The surface this binder covers lies on an (S)-ureidoglycine aminohydrolase cupin domain-containing protein from Alphaproteobacteria. It consists mostly of strands, with a short helical turn and loop residues beside them, and it mixes exposed backbone with aromatic, aliphatic and charged side chains.

The target sequence is: MSKLKFFRPSTAGIPESAAPAPDRVLEGNPQFSTWPLSEIGGVYTGIWGATPGSHRVERDGSLLEQFYLLEGEMELIEDGLPAQRFTAGDLVVIEPNFRGIWKTITPVKKVYFTKSL

The binder is a nanobody (VHH) of 124 residues, which starts as: AVQLQASGGGFVQPGGSLRLSCAASGFTFSTSTMGWFRQAPGKEREFVSYIILLFGNVYYADSVKGRFTISRDNSKNTVYLQMNSLRAEDTATYYCAKTDRRFRLLVEENYDYWGQGTQVTVSS

The two are predicted to dock like this:
Amino acid sequence: MSKLKFFRPSTAGIPESAAPAPDRVLEGNPQFSTWPLSEIGGVYTGIWGATPGSHRVERDGSLLEQFYLLEGEMELIEDGLPAQRFTAGDLVVIEPNFRGIWKTITPVKKVYFTKSL
Amino acid sequence: AVQLQASGGGFVQPGGSLRLSCAASGFTFSTSTMGWFRQAPGKEREFVSYIILLFGNVYYADSVKGRFTISRDNSKNTVYLQMNSLRAEDTATYYCAKTDRRFRLLVEENYDYWGQGTQVTVSS
Repeated sequence: MSKLKFFRPSTAGIPESAAPAPDRVLEGNPQFSTWPLSEIGGVYTGIWGATPGSHRVERDGSLLEQFYLLEGEMELIEDGLPAQRFTAGDLVVIEPNFRGIWKTITPVKKVYFTKSL
Repeated sequence: AVQLQASGGGFVQPGGSLRLSCAASGFTFSTSTMGWFRQAPGKEREFVSYIILLFGNVYYADSVKGRFTISRDNSKNTVYLQMNSLRAEDTATYYCAKTDRRFRLLVEENYDYWGQGTQVTVSS
């Protein structure tokens, strides 16, 4: 069992597909793709992608996420605050208890890192 | 101790609907992944649907996509499977299962705890 995990875009396999539950969808019909890399000690890392649409993001008090946007444009709209727009090259942290909207404007991919606190 | 109690099965005619429930206890519900599997007599158990509760992300087997909807009620620690447009081939014992994984969720061996199942019979 190799201890080295990697994602190489030119040879990446088929992602695991998912969608937001219907009660989380606000616009469109967004579809999610995941290329998981590692899951150790409450740390999850990999590549995630989404097609255009909007969905609710409601994090509990235990989850910290950092992500680096590889492709596309999206907004995070924290409840009660102005939208923040991100594009490829942006590094973002979503702290625990975040409540807001993820709006995928063009198809996105991100490197994600989450830690259960 | 982890407990999963599936219920809501019964007899229904083709084209009918049923709603299954899986009541959970003994673990942190909101950070788990819950799945539904089914087994017809003489066949291997097969994947039906999952939900990653932390994110609300769902997935369905091709054979049920568009007809079945997985959902949850966090206040009751309960996952549901709404089954519409039922067909004879949906006849099976339906099992709910729990894992803390977020990937490789179609494989029954990756689920750590299982309910006893509830019978769904679709016939005229």

Residues are numbered sequentially along each chain, without an antibody numbering scheme. All structures and binding outcomes here come from computation, and none has been measured.

In the starting design, CDR2 runs along the target, with binder Gly56 and Val58 hydrogen bonding backbone to backbone with target Ala21 and Ala19, respectively. CDR3 reaches target residues including Glu16, Pro36, Glu39 and Tyr44, while the binder's framework Arg72 forms a salt bridge with target Asp23. Each trial edits the baseline, meaning the best design so far, and is compared with it.

Trial 1 changes binder Phe55 to Asn and Tyr59 to Gln. In the baseline, these CDR2 rings rest on the target, the first on Arg59 and Leu63 and the second on Ser17. Predicted binding after the two edits is greatly reduced. The variant cannot be placed reliably on the target. Swapping two rings for small amides may remove too much packing, but their effects cannot be separated.

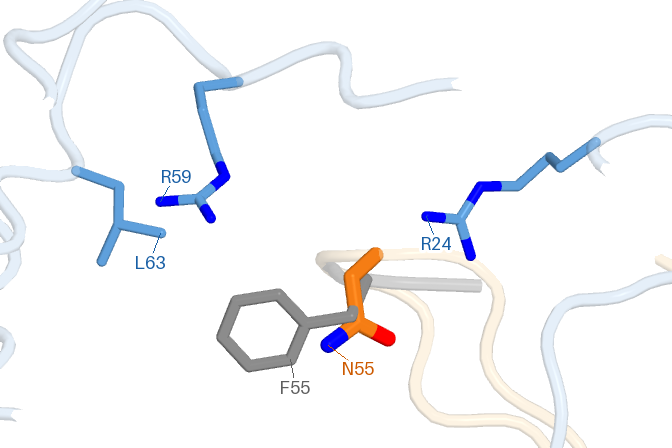
Binder Phe55 to Asn, with the old side chain in gray, the new one in orange, and target Arg24, Arg59 and Leu63 in blue. Each close-up shows one of several predicted models, with close polar atoms joined by dashes; some don't hold up in repeat predictions, and the text doesn't count them.

Trial 2 changes Val58 to Tyr in CDR2, where the valine pairs its backbone with target Ala19 and lies against Ala21. The modelled interface is far less stable. No dependable pose emerges. Valine's compact, beta-branched side chain suits an extended strand, and a large ring may disturb the backbone pairing.

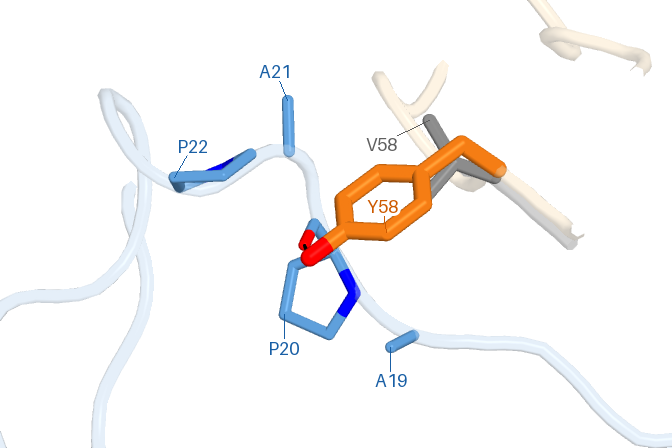
Binder Val58 to Tyr, beside target Ala19, Pro20, Ala21 and Pro22.

Trial 3 combines Asn57 to Gly with Val58 to Leu. The asparagine touches target Phe32, next to the valine's contacts with Ala19 and Ala21. It would seem that the pair leaves predicted affinity much lower. The binder's position becomes uncertain. Glycine removes a side chain and adds flexibility, while leucine gives up beta branching, so either could loosen this stretch of CDR2.

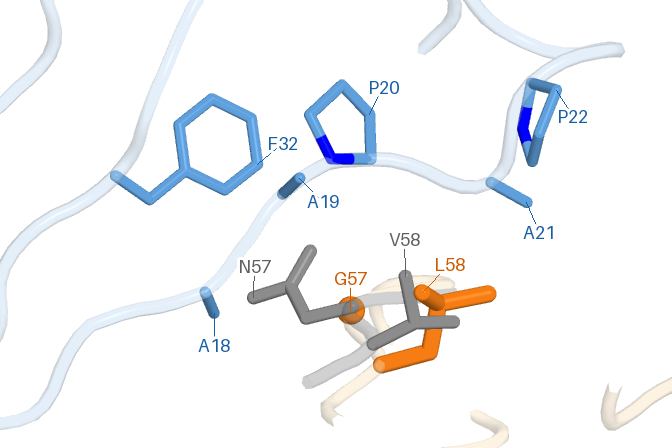
Binder Asn57 to Gly and Val58 to Leu, near target Ala19, Ala21 and Phe32.

Trial 4 changes Phe55 to Gln and, in CDR3, Arg101 to Tyr. The phenylalanine sits against target Arg59 and Leu63, whereas the arginine only grazes target Glu39. The computed verdict is a severely impaired binder. There is no trustworthy pose to inspect, and lost packing, lost positive charge or both could be responsible.

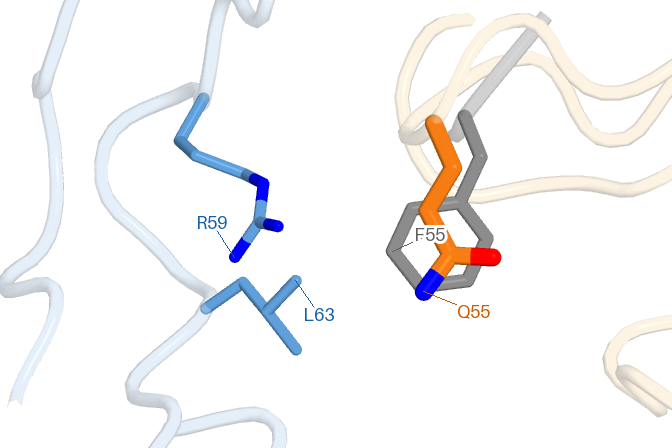
Binder Phe55 to Gln, beside target Arg59 and Leu63.

Trial 5 changes Arg101 to Ser alone, replacing the side chain that brushes target Glu39. Binding is predicted to be reduced. The variant has no well-defined placement. So slight a contact hardly explains the loss, although arginine may help through longer-range attraction to the glutamate.

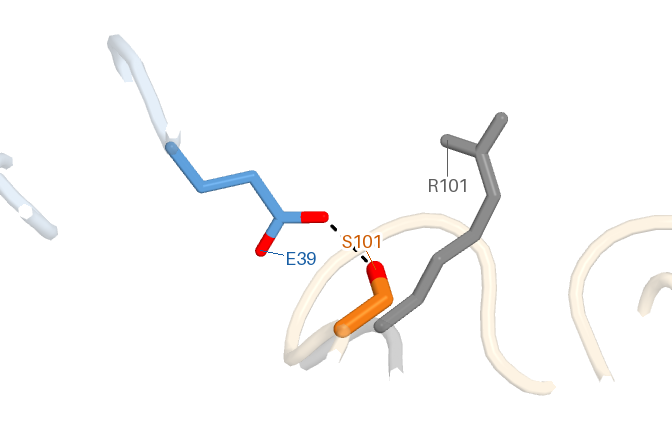
Binder Arg101 to Ser, near target Glu39.

Trial 6 changes Tyr59 to Ile, where the binder's ring lies on target Ser17. The interface is expected to be much less stable. The new contacts cannot be read with confidence. Since isoleucine is amply hydrophobic, the position may depend on a flat shape that a branched chain cannot supply.

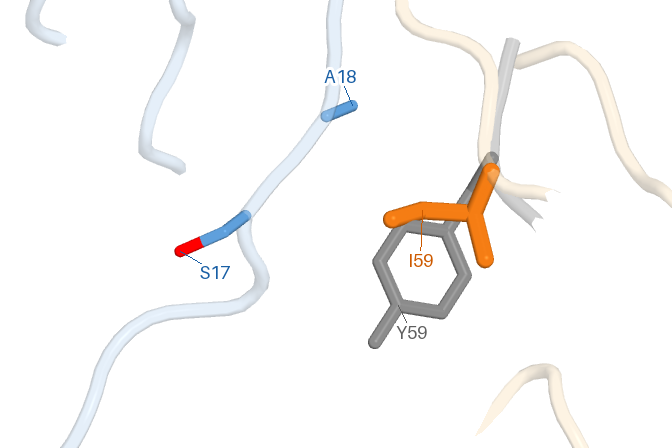
Binder Tyr59 to Ile, beside target Ser17 and Ala18.

Trial 7, still made on the starting design, changes Asn57 to Tyr at the CDR2 contact with target Phe32. The edit appears to leave predicted affinity far higher. The tyrosine keeps that contact and also reaches target Trp48. A broad ring probably covers this aromatic patch much better than a short amide does. Tyr57 is carried forward in the new baseline.

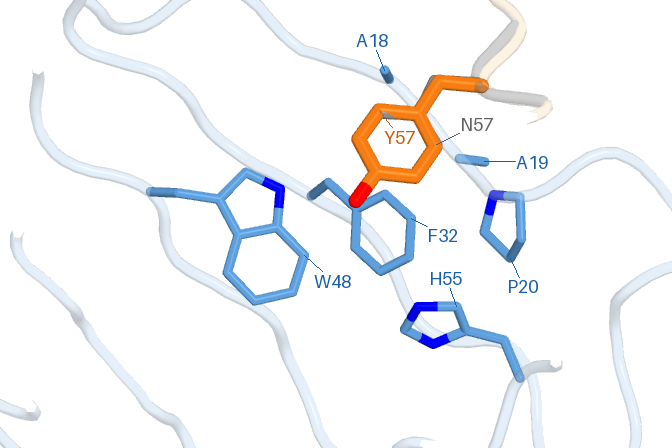
Binder Asn57 to Tyr, with target Pro20, Phe32, Trp48 and His55.

Trial 8 changes Tyr57 to Phe, taking the hydroxyl off the ring that meets target Phe32 and Trp48. The prediction is a roughly equivalent binder. Phenylalanine touches the same two residues, which suggests that the ring supplies most of the benefit. The baseline keeps Tyr57.

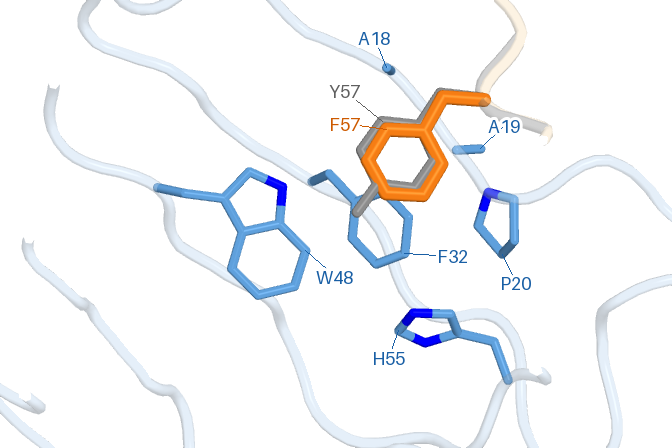
Binder Tyr57 to Phe, with target Pro20, Phe32, Trp48 and His55.

Trial 9 changes Leu54 to Ser in CDR2, where the leucine now nestles against target Asp60 and Leu63. Computed binding after this edit is weaker. Serine makes no lasting contact with the target, and is probably too short and polar to replace the packing against Leu63.

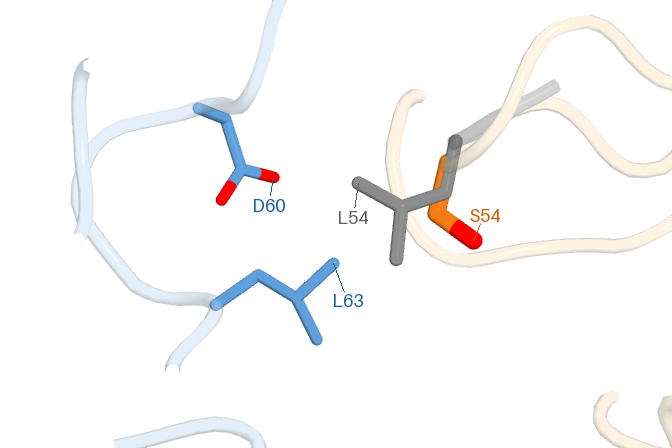
Binder Leu54 to Ser, near target Asp60 and Leu63.

Trial 10 changes Arg104 to Asn, at a CDR3 position whose backbone hydrogen bonds to target Glu16. The modelled interface is about as stable as before. Asparagine preserves the bond, as is reasonable for a contact made by the main chain. The edit is not carried forward.

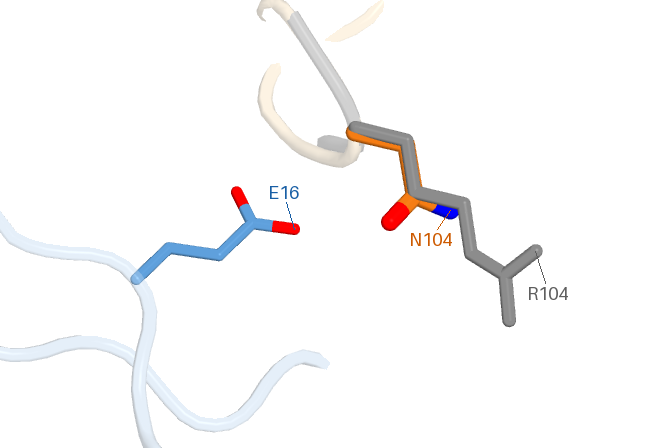
Binder Arg104 to Asn, beside target Glu16.

Trial 11 changes Tyr59 to Phe, again at the contact with target Ser17. This seems to leave predicted affinity about where it was. The new ring lies on the same serine, so the hydroxyl looks dispensable. Elsewhere, a salt bridge that binder Arg101 makes with target Glu39 in this baseline disappears without evident cost. Tyr59 stays.

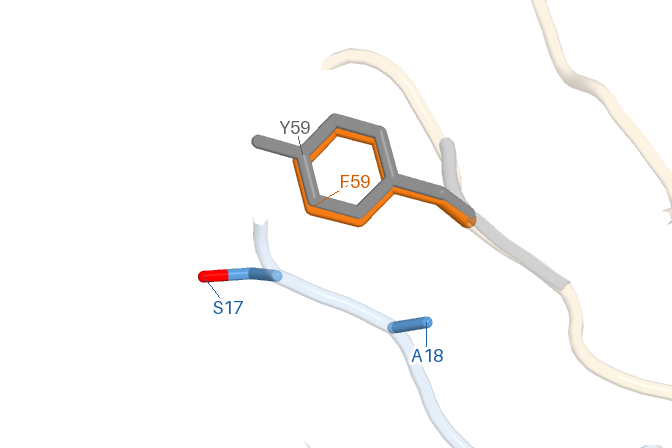
Binder Tyr59 to Phe, beside target Ser17 and Ala18.

Trial 12 pairs Phe55 to Glu with Tyr59 to His. The phenylalanine touches target Leu63 and bonds through its backbone to Arg24, while the tyrosine covers target Ser17. The computed verdict is an improved binder. Glu55 keeps the backbone bond but leaves Leu63, and His59 both packs against Ser17 and hydrogen bonds to its backbone. Histidine may offer a useful polar atom within a flat ring, and glutamate may suit the nearby target arginines, but neither edit is tested alone. Both enter the baseline.

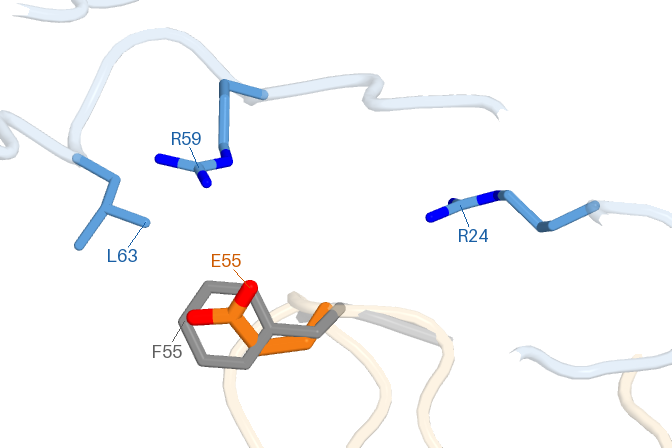
Binder Phe55 to Glu, with target Arg24, Arg59 and Leu63.

Trial 13 changes Leu53 to Ile, at a CDR2 position with no persistent target contact. Predicted binding is improved. The isoleucine itself only skims target Arg24, but other contacts shift. Binder Ser30 in CDR1 gains a hydrogen bond to target Asp60, and binder Leu54 gains a backbone bond to target Arg24 and packing against Arg59. Binder Tyr50 loses its bond to the backbone of target Ser17. The benefit is probably indirect, arising from how the loop sits. Ile53 joins the baseline.

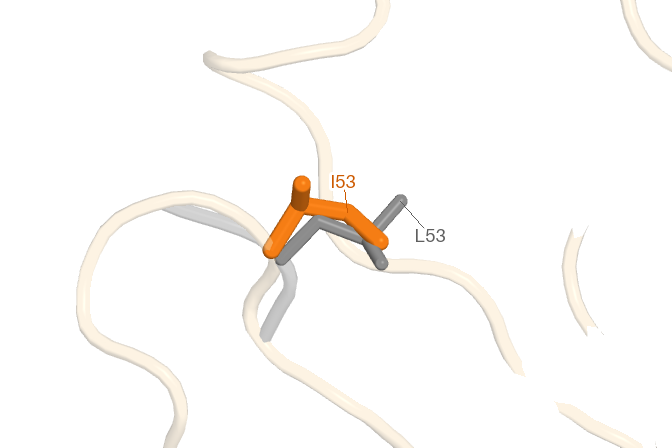
Binder Leu53 to Ile, with no target residue near enough to be drawn.

Trial 14 combines His59 to Asn with Arg101 to Tyr. The histidine packs and hydrogen bonds at target Ser17, and the arginine lies against target Glu39 in a salt bridge. The interface is predicted to be far less stable. Asn59 keeps the hydrogen bond without the packing, while Tyr101 keeps the packing without the charge pair. Binder Tyr50 regains its bond to target Ser17. Each edited position retains only part of its role, and either loss may matter.

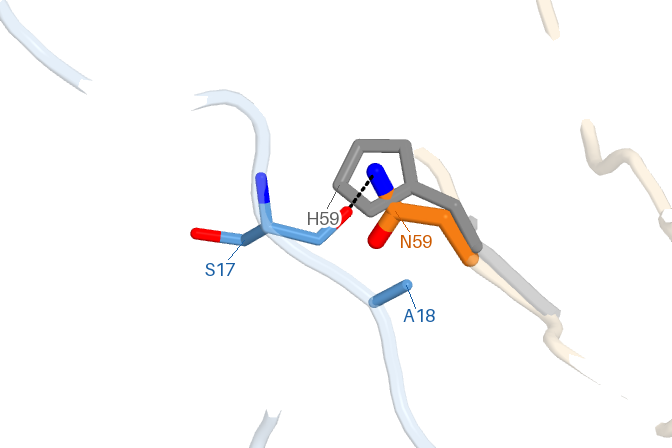
Binder His59 to Asn, beside target Ser17 and Ala18.

Trial 15 changes Ile53 to Trp and Phe103 to Tyr. The isoleucine lightly meets target Arg24, and the CDR3 phenylalanine spreads over target Thr34, Pro36, Ser38 and Glu39. Together the edits appear to leave computed affinity much lower. Trp53 finds no stable contact. Tyr103 trades target Ser38 for Tyr112 and adds a backbone bond to Glu39, while binder Arg101 loses its salt bridge. Tryptophan's bulk may distort CDR2, or the added hydroxyl may shift CDR3.

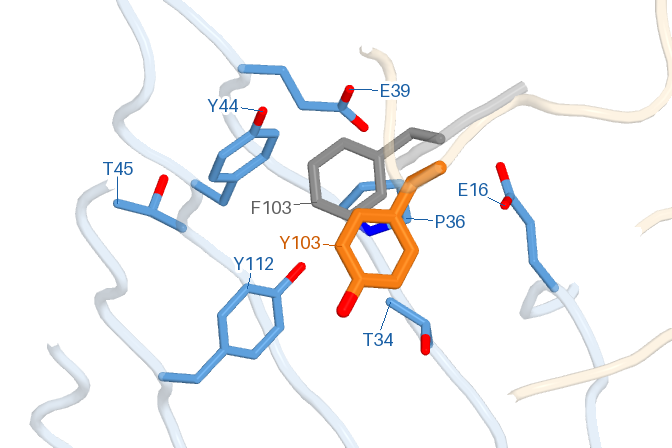
Binder Phe103 to Tyr, with target Thr34, Pro36, Glu39 and Tyr112.

Trial 16 changes Leu54 to His and Val58 to Leu. Leu54 contacts target Arg59, Asp60 and Leu63 and bonds through its backbone to Arg24, while Val58 lies along target Ala19 and Ala21. The predicted result is an impaired binder. Yet those contacts all persist, His54 adds hydrogen bonds to Asp60, and Leu58 adds packing against Ala19. The contacts do not explain the decline, though burying a polar ring or losing beta branching could carry a cost.

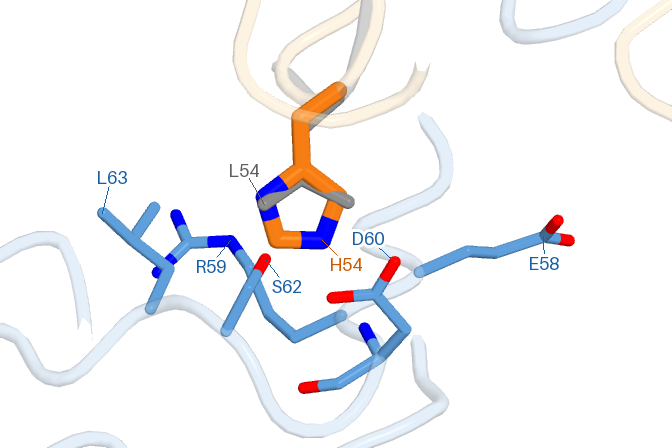
Binder Leu54 to His, with target Arg59, Asp60 and Leu63.

Trial 17 changes Leu54 to Val, shortening the side chain that faces target Arg59, Asp60 and Leu63. Modelled binding is essentially unchanged. Valine holds on to Arg59 and Leu63 but loses Asp60 and the backbone bond to target Arg24, while binder Glu55 picks up contact with Leu63. A smaller aliphatic group seems adequate, perhaps with its neighbour's help. The baseline retains Leu54.

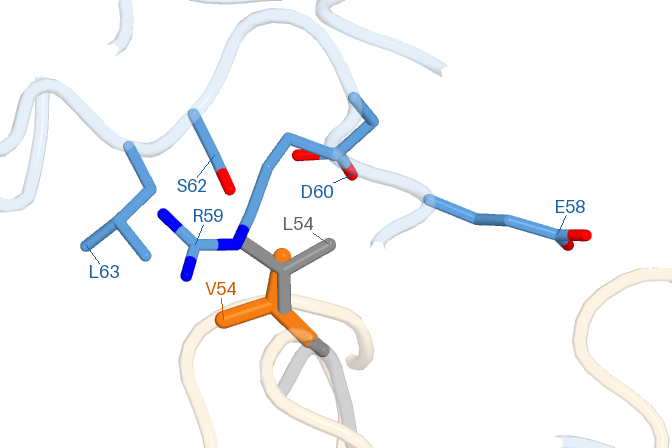
Binder Leu54 to Val, with target Arg59, Asp60 and Leu63.

Trial 18 changes Leu54 to Trp, enlarging the side chain at that same patch of target Arg59, Asp60 and Leu63. The computed interface is less stable. Tryptophan keeps the backbone bond to target Arg24 and touches Leu63 and Ser116, but no longer meets Arg59 or Asp60. It is probably too large to settle against the target loop as leucine does.

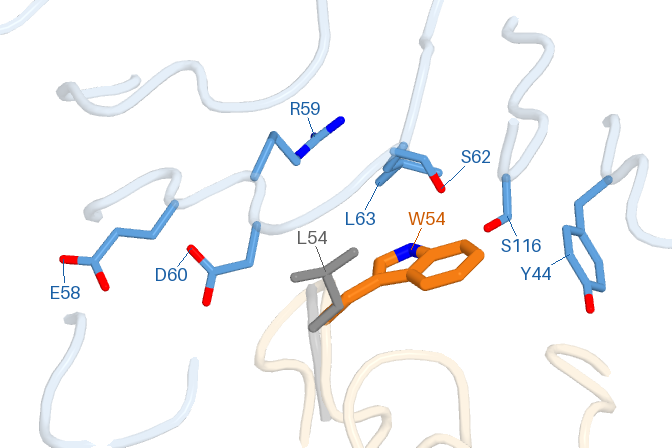
Binder Leu54 to Trp, with target Arg59, Asp60, Leu63 and Ser116.

The best design overall is the baseline set in trial 13, which is predicted to bind far better than the start and has a confidently modelled interface. It carries Leu53 to Ile, Phe55 to Glu, Asn57 to Tyr and Tyr59 to His, all in CDR2.

Its sequence is: AVQLQASGGGFVQPGGSLRLSCAASGFTFSTSTMGWFRQAPGKEREFVSYIIILEGYVHYADSVKGRFTISRDNSKNTVYLQMNSLRAEDTATYYCAKTDRRFRLLVEENYDYWGQGTQVTVSS

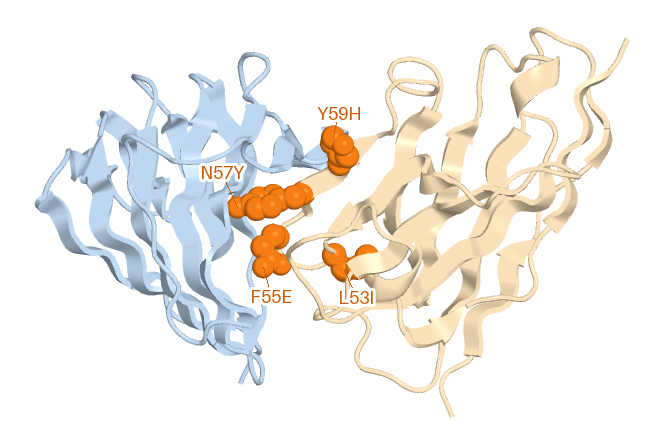
The whole final complex, with the target in pale blue, the binder in pale orange, and the side chains that differ from the start as orange spheres.

Against this target, the predictions favor a CDR2 that pairs its backbone with target Ala19 and Ala21 through Val58 and Gly56, and sets an aromatic ring at position 57 against target Phe32 and Trp48. That ring gives the largest predicted gain, and Tyr or Phe serves. Binder position 59 prefers a flat ring over target Ser17, with His doing best when accompanied by Glu55. Position 54 suits a medium aliphatic side chain, Leu or Val, against target Arg59 and Leu63, and Ile is preferred at 53, apparently for loop shape. In CDR3, the predictions support keeping Arg101 near target Glu39 and, less certainly, Phe103 over target Pro36, while position 104 binds through its backbone and tolerates Asn.

The single edits to avoid in the binder are Ser or Trp at 54, Tyr at 58, Ile at 59 and Ser at 101. Trp at 53, His at 54, amides at 55 or 59, Gly at 57, Leu at 58 and Tyr at 101 or 103 are suspect, but appear only in paired edits. Extra hydrogen bonds do not ensure better predicted binding here, and the favored designs preserve the backbone pairing while matching each side chain's size and shape to the patch it covers.